# Designing a minibinder for an Lrp/AsnC family regulator

The target, an Lrp/AsnC family transcriptional regulator from Pseudomonadota: MANDVQELDDIDQAILEALAGNARVSLKELAQQAGLSSPSAAERLRRLEERGVIKAFTIDLDPAAVGYPLQAIVRVRPLPGQLHIVERIIQEIPEIVECDKVTGEDCFIARLVVRSMAELDGILDRVAERAETNTSMIKSSPVKRRLPPLSRKR

The starting binder, 68 residues long: DDSDVVEEFRYGYFQGFRHKDGTYSFALRDSVPHLPMSEEQFERLLKALKAGDDALFDRELARFLKSQ

Predicted structure:
């Protein structure tokens, strides 16, 4: 029914899985993997983008390979009345590559990539003027970013 | 427990500790739990710190974290 436009069908799932495996796949190859003609695959892909199911095509970068050997997870708890100021400070720090505002104690969870401990220290000190922080150095990342399960039948 | 610490070093937020019982640990200044480290790891970082060699400290720290 038209009211189920928010759900992925099997063809959508095949397209998304093919792209997750290789986003540089040709349209022809994508179509073959999805069991479609090339025009039909192009239309499906366009619709997935229009619906916002695919938000963007981008790259996944290894920070260490580009000079960032240290990574940290920092919990940031703004002092009373400082939430919006701290949020703005976080947005202005380019070494913060991800940040989520989470439930509970009005907390931000940020991922930092830094070239040195001195750089990490400087960032923490900027934030600590208006917030309490709790820093954990990242040891490894045993799960790489991946798609969530797309099937609803289980 | 800090009362059992017999040697420590600090490099910004990073802290290394040697304990009376012969064990070693580290912490971040803004974090509560001390986490274990080996004597060799402690001494490598401490040596870099005493030499004033920040680049060496950062490299040894990265190596240490990966070994965990």
């Amino acid at each position: 029914m038209a009211n189920d436009v928010q759900e992925l069908d099997d063809i959508d799932q095949a397209i998304l899985e093919a792209l997750a495996g290789n986003a540089r796949v040709s349209l022809k190859e994508l179509a073959q993997q999805a069991g479609l003609s090339s025009p039909s695959a192009a239309e499906r892909l366009r619709r997935l983008e229009e619906r916002g199911v695919i938000k963007a095509f981008t790259i996944d970068l290894d920070p260490a390979a580009v000079g960032y050997p240290l990574q940290a997870i920092v919990r940031v708890r703004p002092l009373p009345g400082q939430l919006h100021i701290v949020e703005r400070i976080i947005q202005e720090i380019p070494e913060i590559v991800e940040c989520d505002k989470v439930t509970g104690e009005d907390c931000f969870i940020a991922r930092l990539v830094v070239r040195s401990m001195a750089e990490l220290d400087g960032i923490l000190d900027r934030v600590a003027e208006r917030a309490e922080t709790n820093t954990s150095m990242i040891k490894s990342s045993p799960v790489k970013r991946r798609l969530p399960p797309l099937s609803r039948k289980r | 427990d800090d009362s059992d610490v017999v040697e420590e070093f600090r490099y910004g937020y990073f802290q290394g500790f040697r304990h009376k019982d012969g064990t070693y640990s580290f912490a971040l200044r803004d974090s509560v739990p001390h986490l274990p480290m080996s004597e060799e790891q402690f001494e490598r970082l401490l040596k870099a710190l005493k030499a004033g060699d920040d680049a060496l400290f950062d490299r040894e720290l990265a190596r240490f974290l990966k070994s965990q």

The target's site pairs a helix bearing Met117, Asp121, Leu124 and Asp125 with a strand running from Thr133 to Met137, and extends to Leu70 and Lys139. All structures and outcomes here are computed, and none is confirmed by experiment.

Each design adds mutations to the template, the best binder so far. Residues belong to the binder unless marked as the target's.

## G12D/L61Y

Loop residue Gly12 grazes target Asp121, while Leu61, in the second helix, rests against target Leu70 and Met117. What does G12D/L61Y do?

Result: The design ranks far worse, with no reliable placement on the target. Asp12 may repel target Asp121, or the tyrosine hydroxyl may sit poorly among nonpolar side chains.

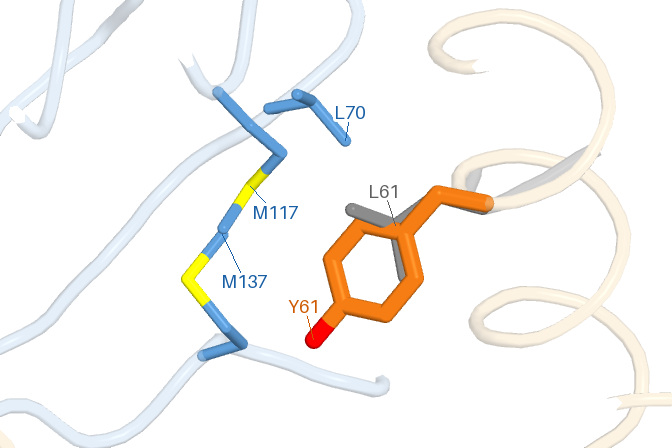
L61Y near target Leu70, Met117 and Met137, with the old side chain gray, the new one orange and target residues blue. The close-ups each come from a single predicted structure, whose polar contacts are dashed; the text follows the consensus of the predictions, so the two can differ.

## G12N/Y13V/L65P

Next to Gly12, Tyr13 contacts target Leu124 and hydrogen-bonds to target Asp125 and, through its backbone, Asp121. Helical Leu65 meets target Met137. How does G12N/Y13V/L65P fare?

Result: Predicted binding is much worse, and the complex is uncertain. Valine lacks tyrosine's reach and proline tends to break helices, so either could contribute.

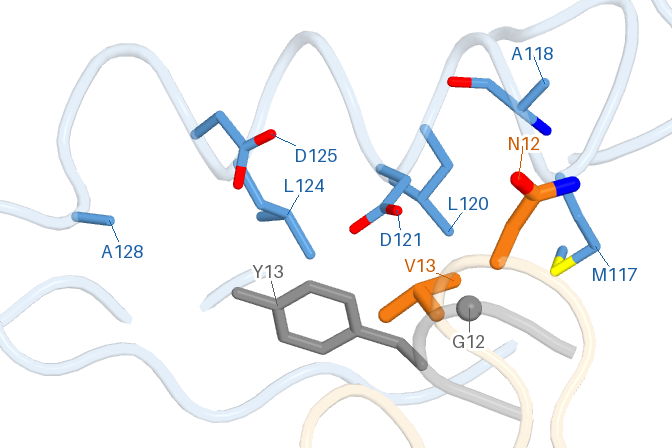
Y13V and G12N near target Asp121, Leu124 and Asp125.

## Y13F/L28V

Tyr13 hydrogen-bonds to target Asp125, and Leu28, in the third strand, lies against target Thr135 and Met137. What follows from Y13F/L28V?

Result: The pair is predicted to be highly deleterious, leaving no dependable binding mode. Removing a hydroxyl and shortening a side chain are small changes, which suggests that at least one position needs a close fit.

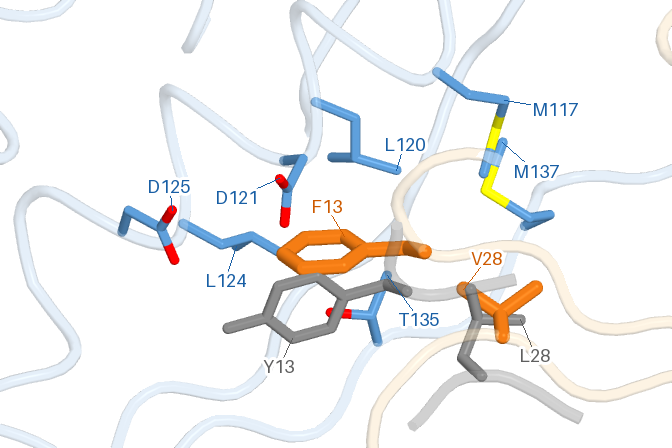
Y13F and L28V near target Asp125, Thr135 and Met137.

## S31N/L61F

Loop residue Ser31 brushes target Asn134 and Thr135, and Leu61 contacts target Leu70 and Met117. How does S31N/L61F compare?

Result: It ranks better and becomes the template. Asn31 sits against target Asn134 and hydrogen-bonds to the backbone of target Thr135, while Phe61 spans target Met117 and Met137. Aromatic rings pair well with methionine, though either mutation could supply the gain.

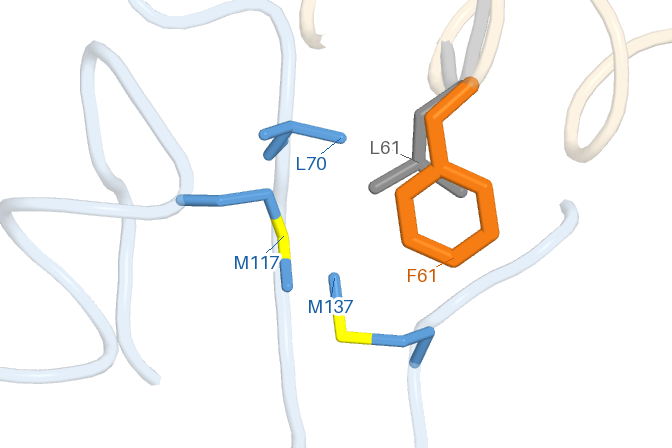
L61F near target Leu70, Met117 and Met137.

## Y11R/Y13W

Tyr11, in the first strand, leans on target Met117, and Tyr13 engages target Asp121, Leu124 and Asp125. What is the effect of Y11R/Y13W?

Result: The modelled interaction gets stronger, and both mutations are kept. Trp13 preserves tyrosine's contacts and reaches target Ala128, Arg11 skims target Met117, Ala118 and Asp121, and Asn31 gains a hydrogen bond to target Ser136. A broader ring and a positive charge plausibly suit this acidic helix.

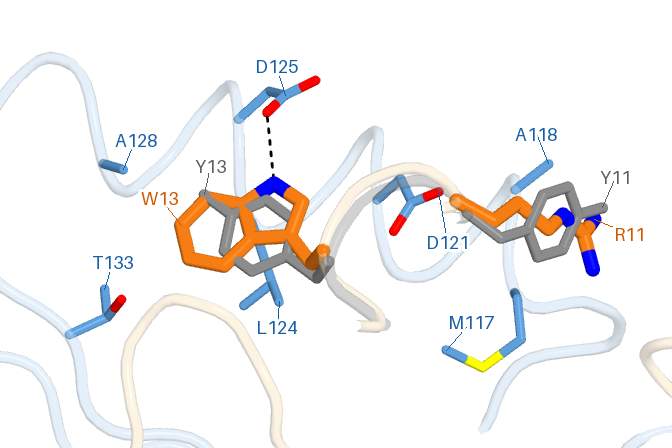
Y13W and Y11R near target Met117, Asp121, Asp125 and Ala128.

## L28K/A62D/L65A

Leu28 and Leu65 both contact target Met137, while helical Ala62 lightly touches target Pro69 and Leu70. What happens with L28K/A62D/L65A?

Result: The combination is computed to be very unfavorable, and the binder's position is unresolved. Burying lysine's charge or trimming Leu65 may spoil the hydrophobic cover over target Met137.

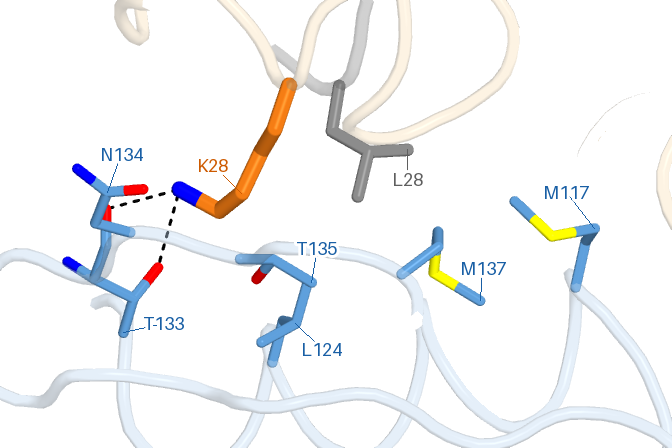
L28K near target Leu124, Thr135 and Met137.

## F14S/D30F/K66R

Loop residue Asp30 hydrogen-bonds along target Thr133 to Thr135. Phe14, in the second strand, grazes target Met117, and helical Lys66 grazes target Lys139. Where does F14S/D30F/K66R rank?

Result: It ranks far worse, with no trustworthy complex. Phenylalanine cannot make aspartate's side-chain hydrogen bonds, a likely cause that this design does not isolate.

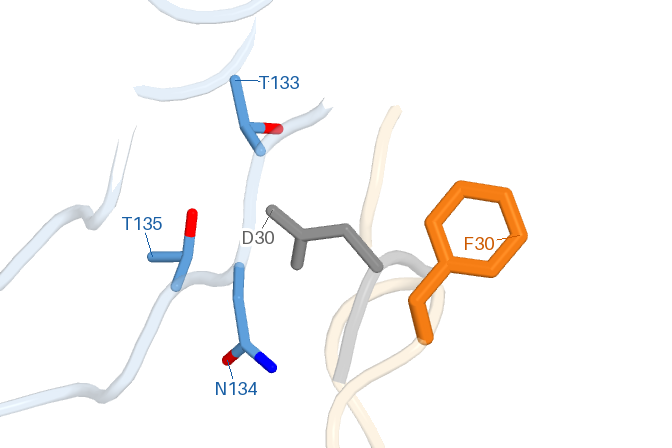
D30F near target Thr133, Asn134 and Thr135.

## W13D/F17N/A62V/K66A

Trp13 lies along the target helix, Ala62 and Lys66 sit at the interface's rim, and Phe17, in the second strand, makes no lasting contact. What does W13D/F17N/A62V/K66A bring?

Result: The design is predicted to bind much worse and finds no clear placement. Asp13 probably sacrifices ring packing while crowding negative charge against target Asp121 and Asp125.

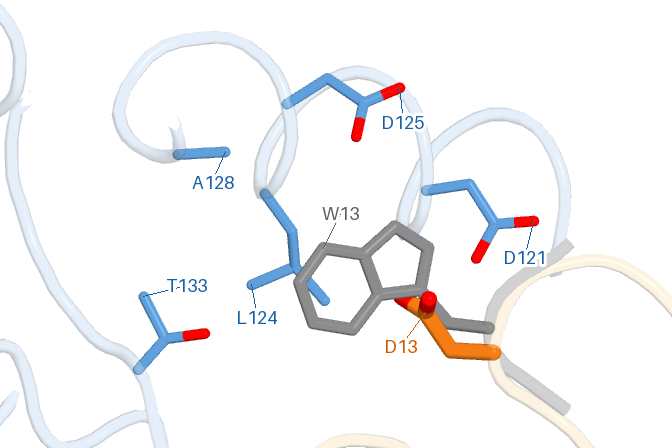
W13D near target Asp121, Leu124 and Asp125.

## G12A/F61Y/L65K

Gly12 borders target Asp121, Phe61 bridges target Met117 and Met137, and Leu65 also meets the latter. How does G12A/F61Y/L65K perform?

Result: The modelled interaction gets far weaker, and its geometry is uncertain. A hydroxyl and a charge may be costly beside the methionines, and the loop may need glycine's flexibility.

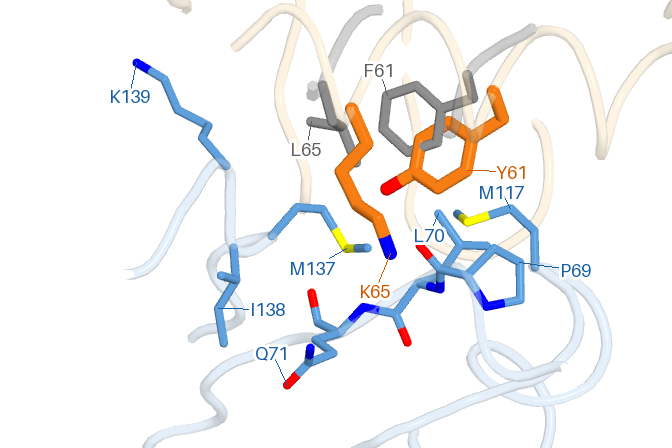
F61Y and L65K, overlaid on the template's pose, near target Leu70, Met117 and Met137.

## D30N/F61W

Asp30 bonds to the target strand, and Phe61 covers target Met117 and Met137. What comes of D30N/F61W?

Result: This pair ranks far worse, without a reliable binding mode. Asparagine replaces an acceptor oxygen with a donor group, which could upset the hydrogen bonds, and tryptophan may be too bulky at position 61.

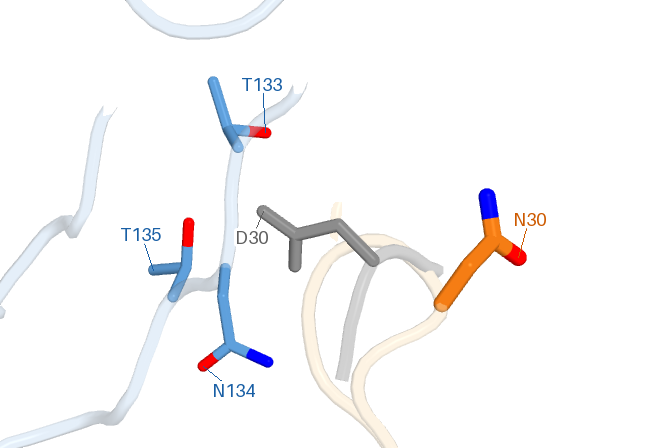
D30N, overlaid on the template's pose, near target Thr133, Asn134 and Thr135.

## R11D/D58Y/F61Y/L65M

Helical Asp58 touches target Ser116 and hydrogen-bonds to the backbone of target Met117. Arg11 borders target Asp121, while Phe61 and Leu65 share target Met137. How does R11D/D58Y/F61Y/L65M fare?

Result: The set is predicted to be strongly deleterious, and no clear complex emerges. Charge reversal at position 11 or loss of Asp58's bond could explain it. Tyr61 is again suspect, though it has not appeared alone.

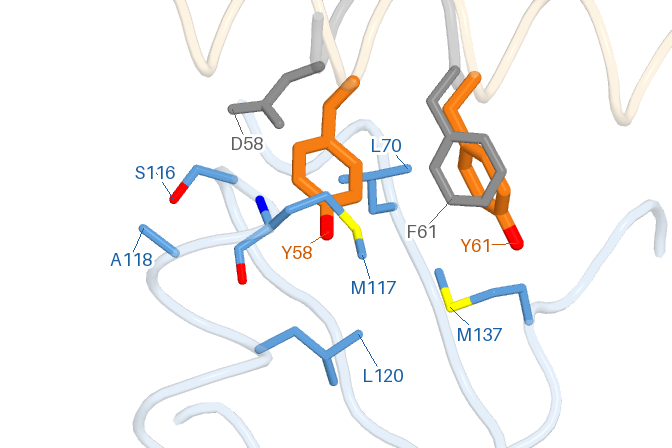
D58Y and F61Y, overlaid on the template's pose, near target Ser116, Met117 and Met137.

## Q15L/L28M/V32P

Leu28 contacts target Thr135 and Met137, whereas Gln15, in the second strand, and loop residue Val32 have no regular target partner. What does Q15L/L28M/V32P do?

Result: It is predicted to bind better and becomes the template. Met28 keeps the same partners and the other two gain none, so contacts do not explain the improvement. Methionine may fit more snugly, or proline may steady the loop.

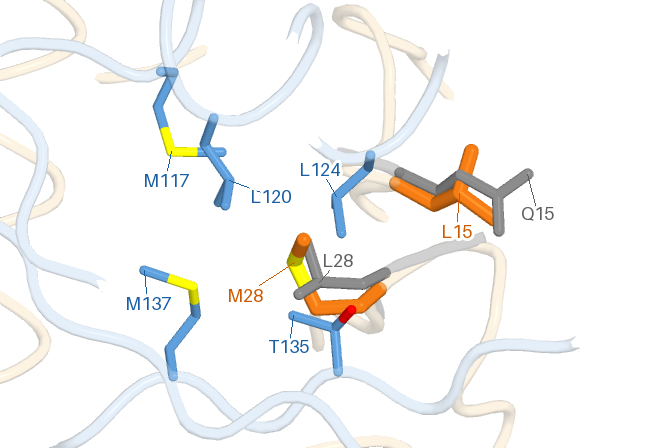
L28M and Q15L, shown with target Leu124, Thr135 and Met137.

## W13D/N31G/A62L/Q68N

Trp13 engages the target helix and Asn31 the target strand. Ala62 borders target Pro69, and terminal Gln68 meets target Lys139. How does W13D/N31G/A62L/Q68N compare?

Result: It is computed to be highly unfavorable, with no settled placement. Asp13 again would face acidic neighbors, and glycine removes Asn31's side chain, so both halves of the site may suffer.

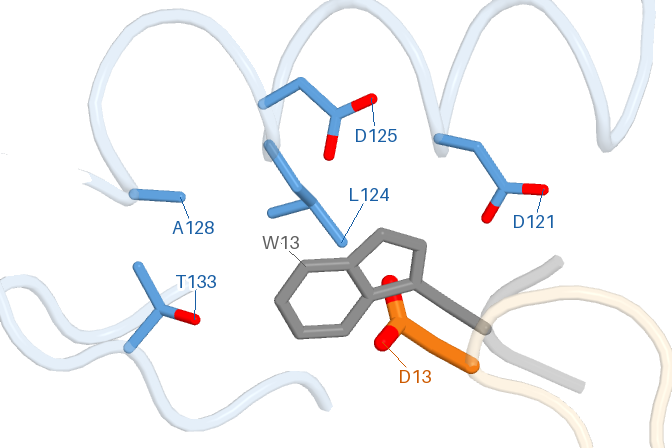
W13D near target Asp121, Asp125 and Ala128.

## D4N/R59A/A62E

Loop residue Asp4 and helical Arg59 lack lasting target contacts, and Ala62 brushes target Pro69 and Leu70. What is the effect of D4N/R59A/A62E?

Result: The mutations are predicted to be roughly neutral, and the template stays. Glu62 rests against target Pro69, probably at an edge where its charge can remain in water.

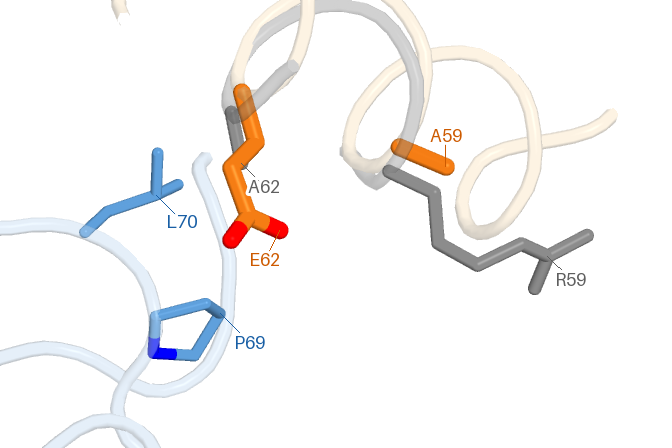
A62E and R59A, shown with target Pro69 and Leu70.

## W13H/D30N/L65W/Q68E

Trp13 and Asp30 bond to the target's helix and strand respectively, Leu65 meets target Met137, and Gln68 meets target Lys139. What follows from W13H/D30N/L65W/Q68E?

Result: Predicted binding is far worse, and the arrangement is unresolved. Histidine's smaller surface or the recurring D30N may be responsible, although the other mutations cannot be excluded.

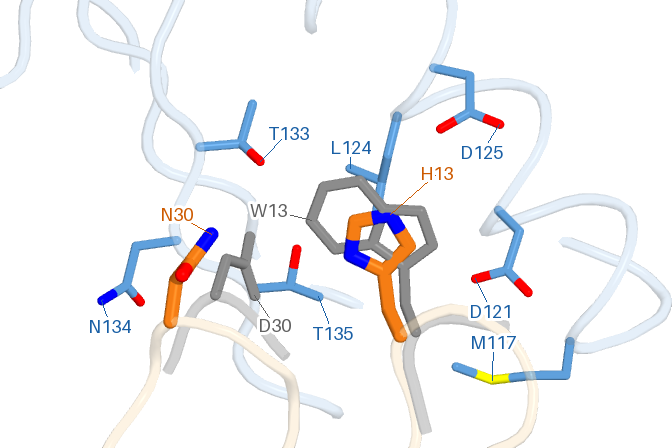
W13H and D30N near target Asp121, Asp125, Thr133 and Thr135.

## G12H/D30N/N31S

Gly12 grazes target Asp121, while Asp30 and Asn31 hydrogen-bond along target Thr133 to Ser136. Where does G12H/D30N/N31S rank?

Result: It ranks far worse. His12 gains a hydrogen bond to target Asp125, and Arg11 and Phe57 settle against target Met117. However, Asn30 makes only a backbone bond to target Asn134, Ser31 lacks the bond to target Ser136, and Trp13 loses its backbone bond to target Asp121. These losses appear to outweigh the gains.

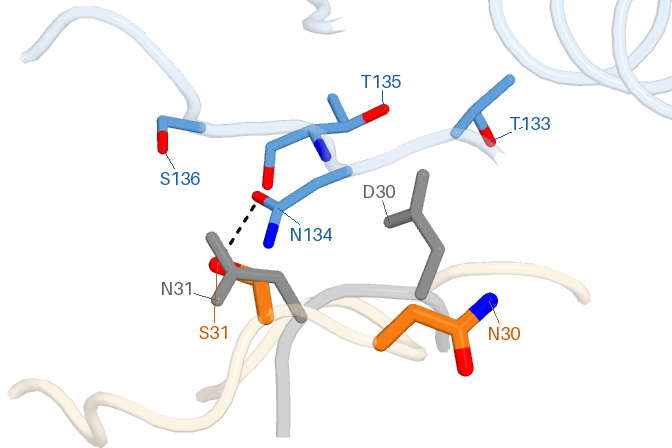
N31S and D30N near target Thr133, Asn134, Thr135 and Ser136.

## S3A/P33A/R44K/R63A

Ser3 and Pro33 lie in loops, Arg44 and Arg63 lie in helices, and none consistently touches the target. What happens with S3A/P33A/R44K/R63A?

Result: The set is computed to be favorable and is kept. The new residues make no lasting contacts, and Asn31 and Asp58 lose packing against target Thr135 and Met117 respectively, leaving the gain unexplained.

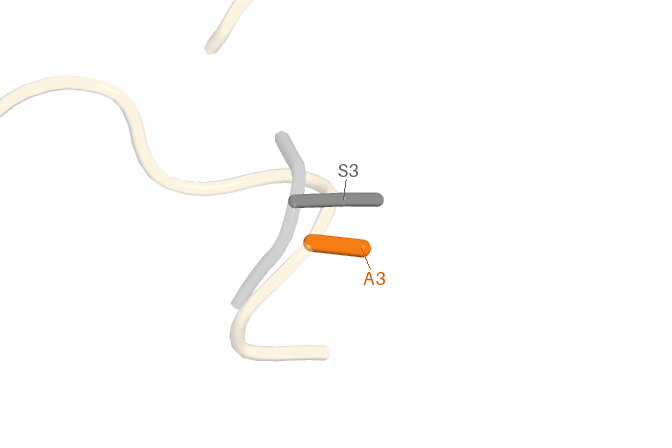
S3A, with no target residue close enough to draw.

## What the target wants from a binder

The best design combines S31N/L61F, Y11R/Y13W, Q15L/L28M/V32P and S3A/P33A/R44K/R63A. It ranks far better than the start, and its interface is confidently predicted.

Its sequence: DDADVVEEFRRGWFLGFRHKDGTYSFAMRDNPAHLPMSEEQFEKLLKALKAGDDALFDREFAAFLKSQ

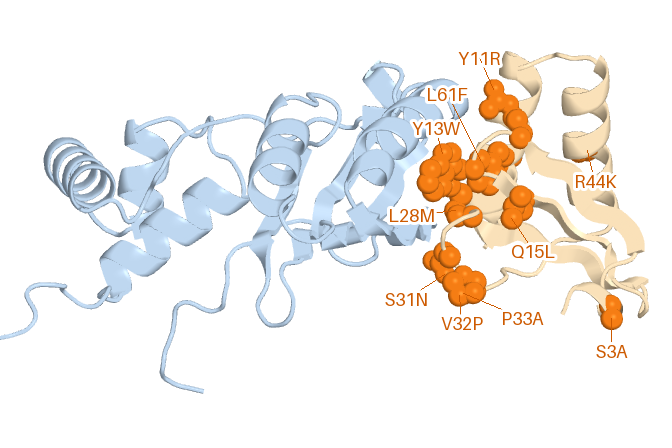
The final complex, with the target pale blue, the binder pale orange and side chains that differ from the start as orange spheres.

Along the target helix, the predictions favor a large aromatic hydrogen-bond donor, Trp13, supported by positive charges: Arg11 and Arg29 form salt bridges with target Asp121 and Asp125 respectively. Asp58 bonds to the backbone of target Met117.

Along the target strand, they favor the short polar side chains of Asp30 and Asn31. Around target Met137 they favor hydrophobic Phe26, Met28, Phe61 and Leu65, with Phe61 also reaching target Leu70 and Met117. Leu35 and Gln68 flank target Lys139.

The predictions argue against replacing Gly12, Asp30 or Leu65, against small or acidic residues at 13, valine or lysine at 28, and tyrosine or tryptophan at 61. Because every design changes several residues, these preferences are inferred from combinations.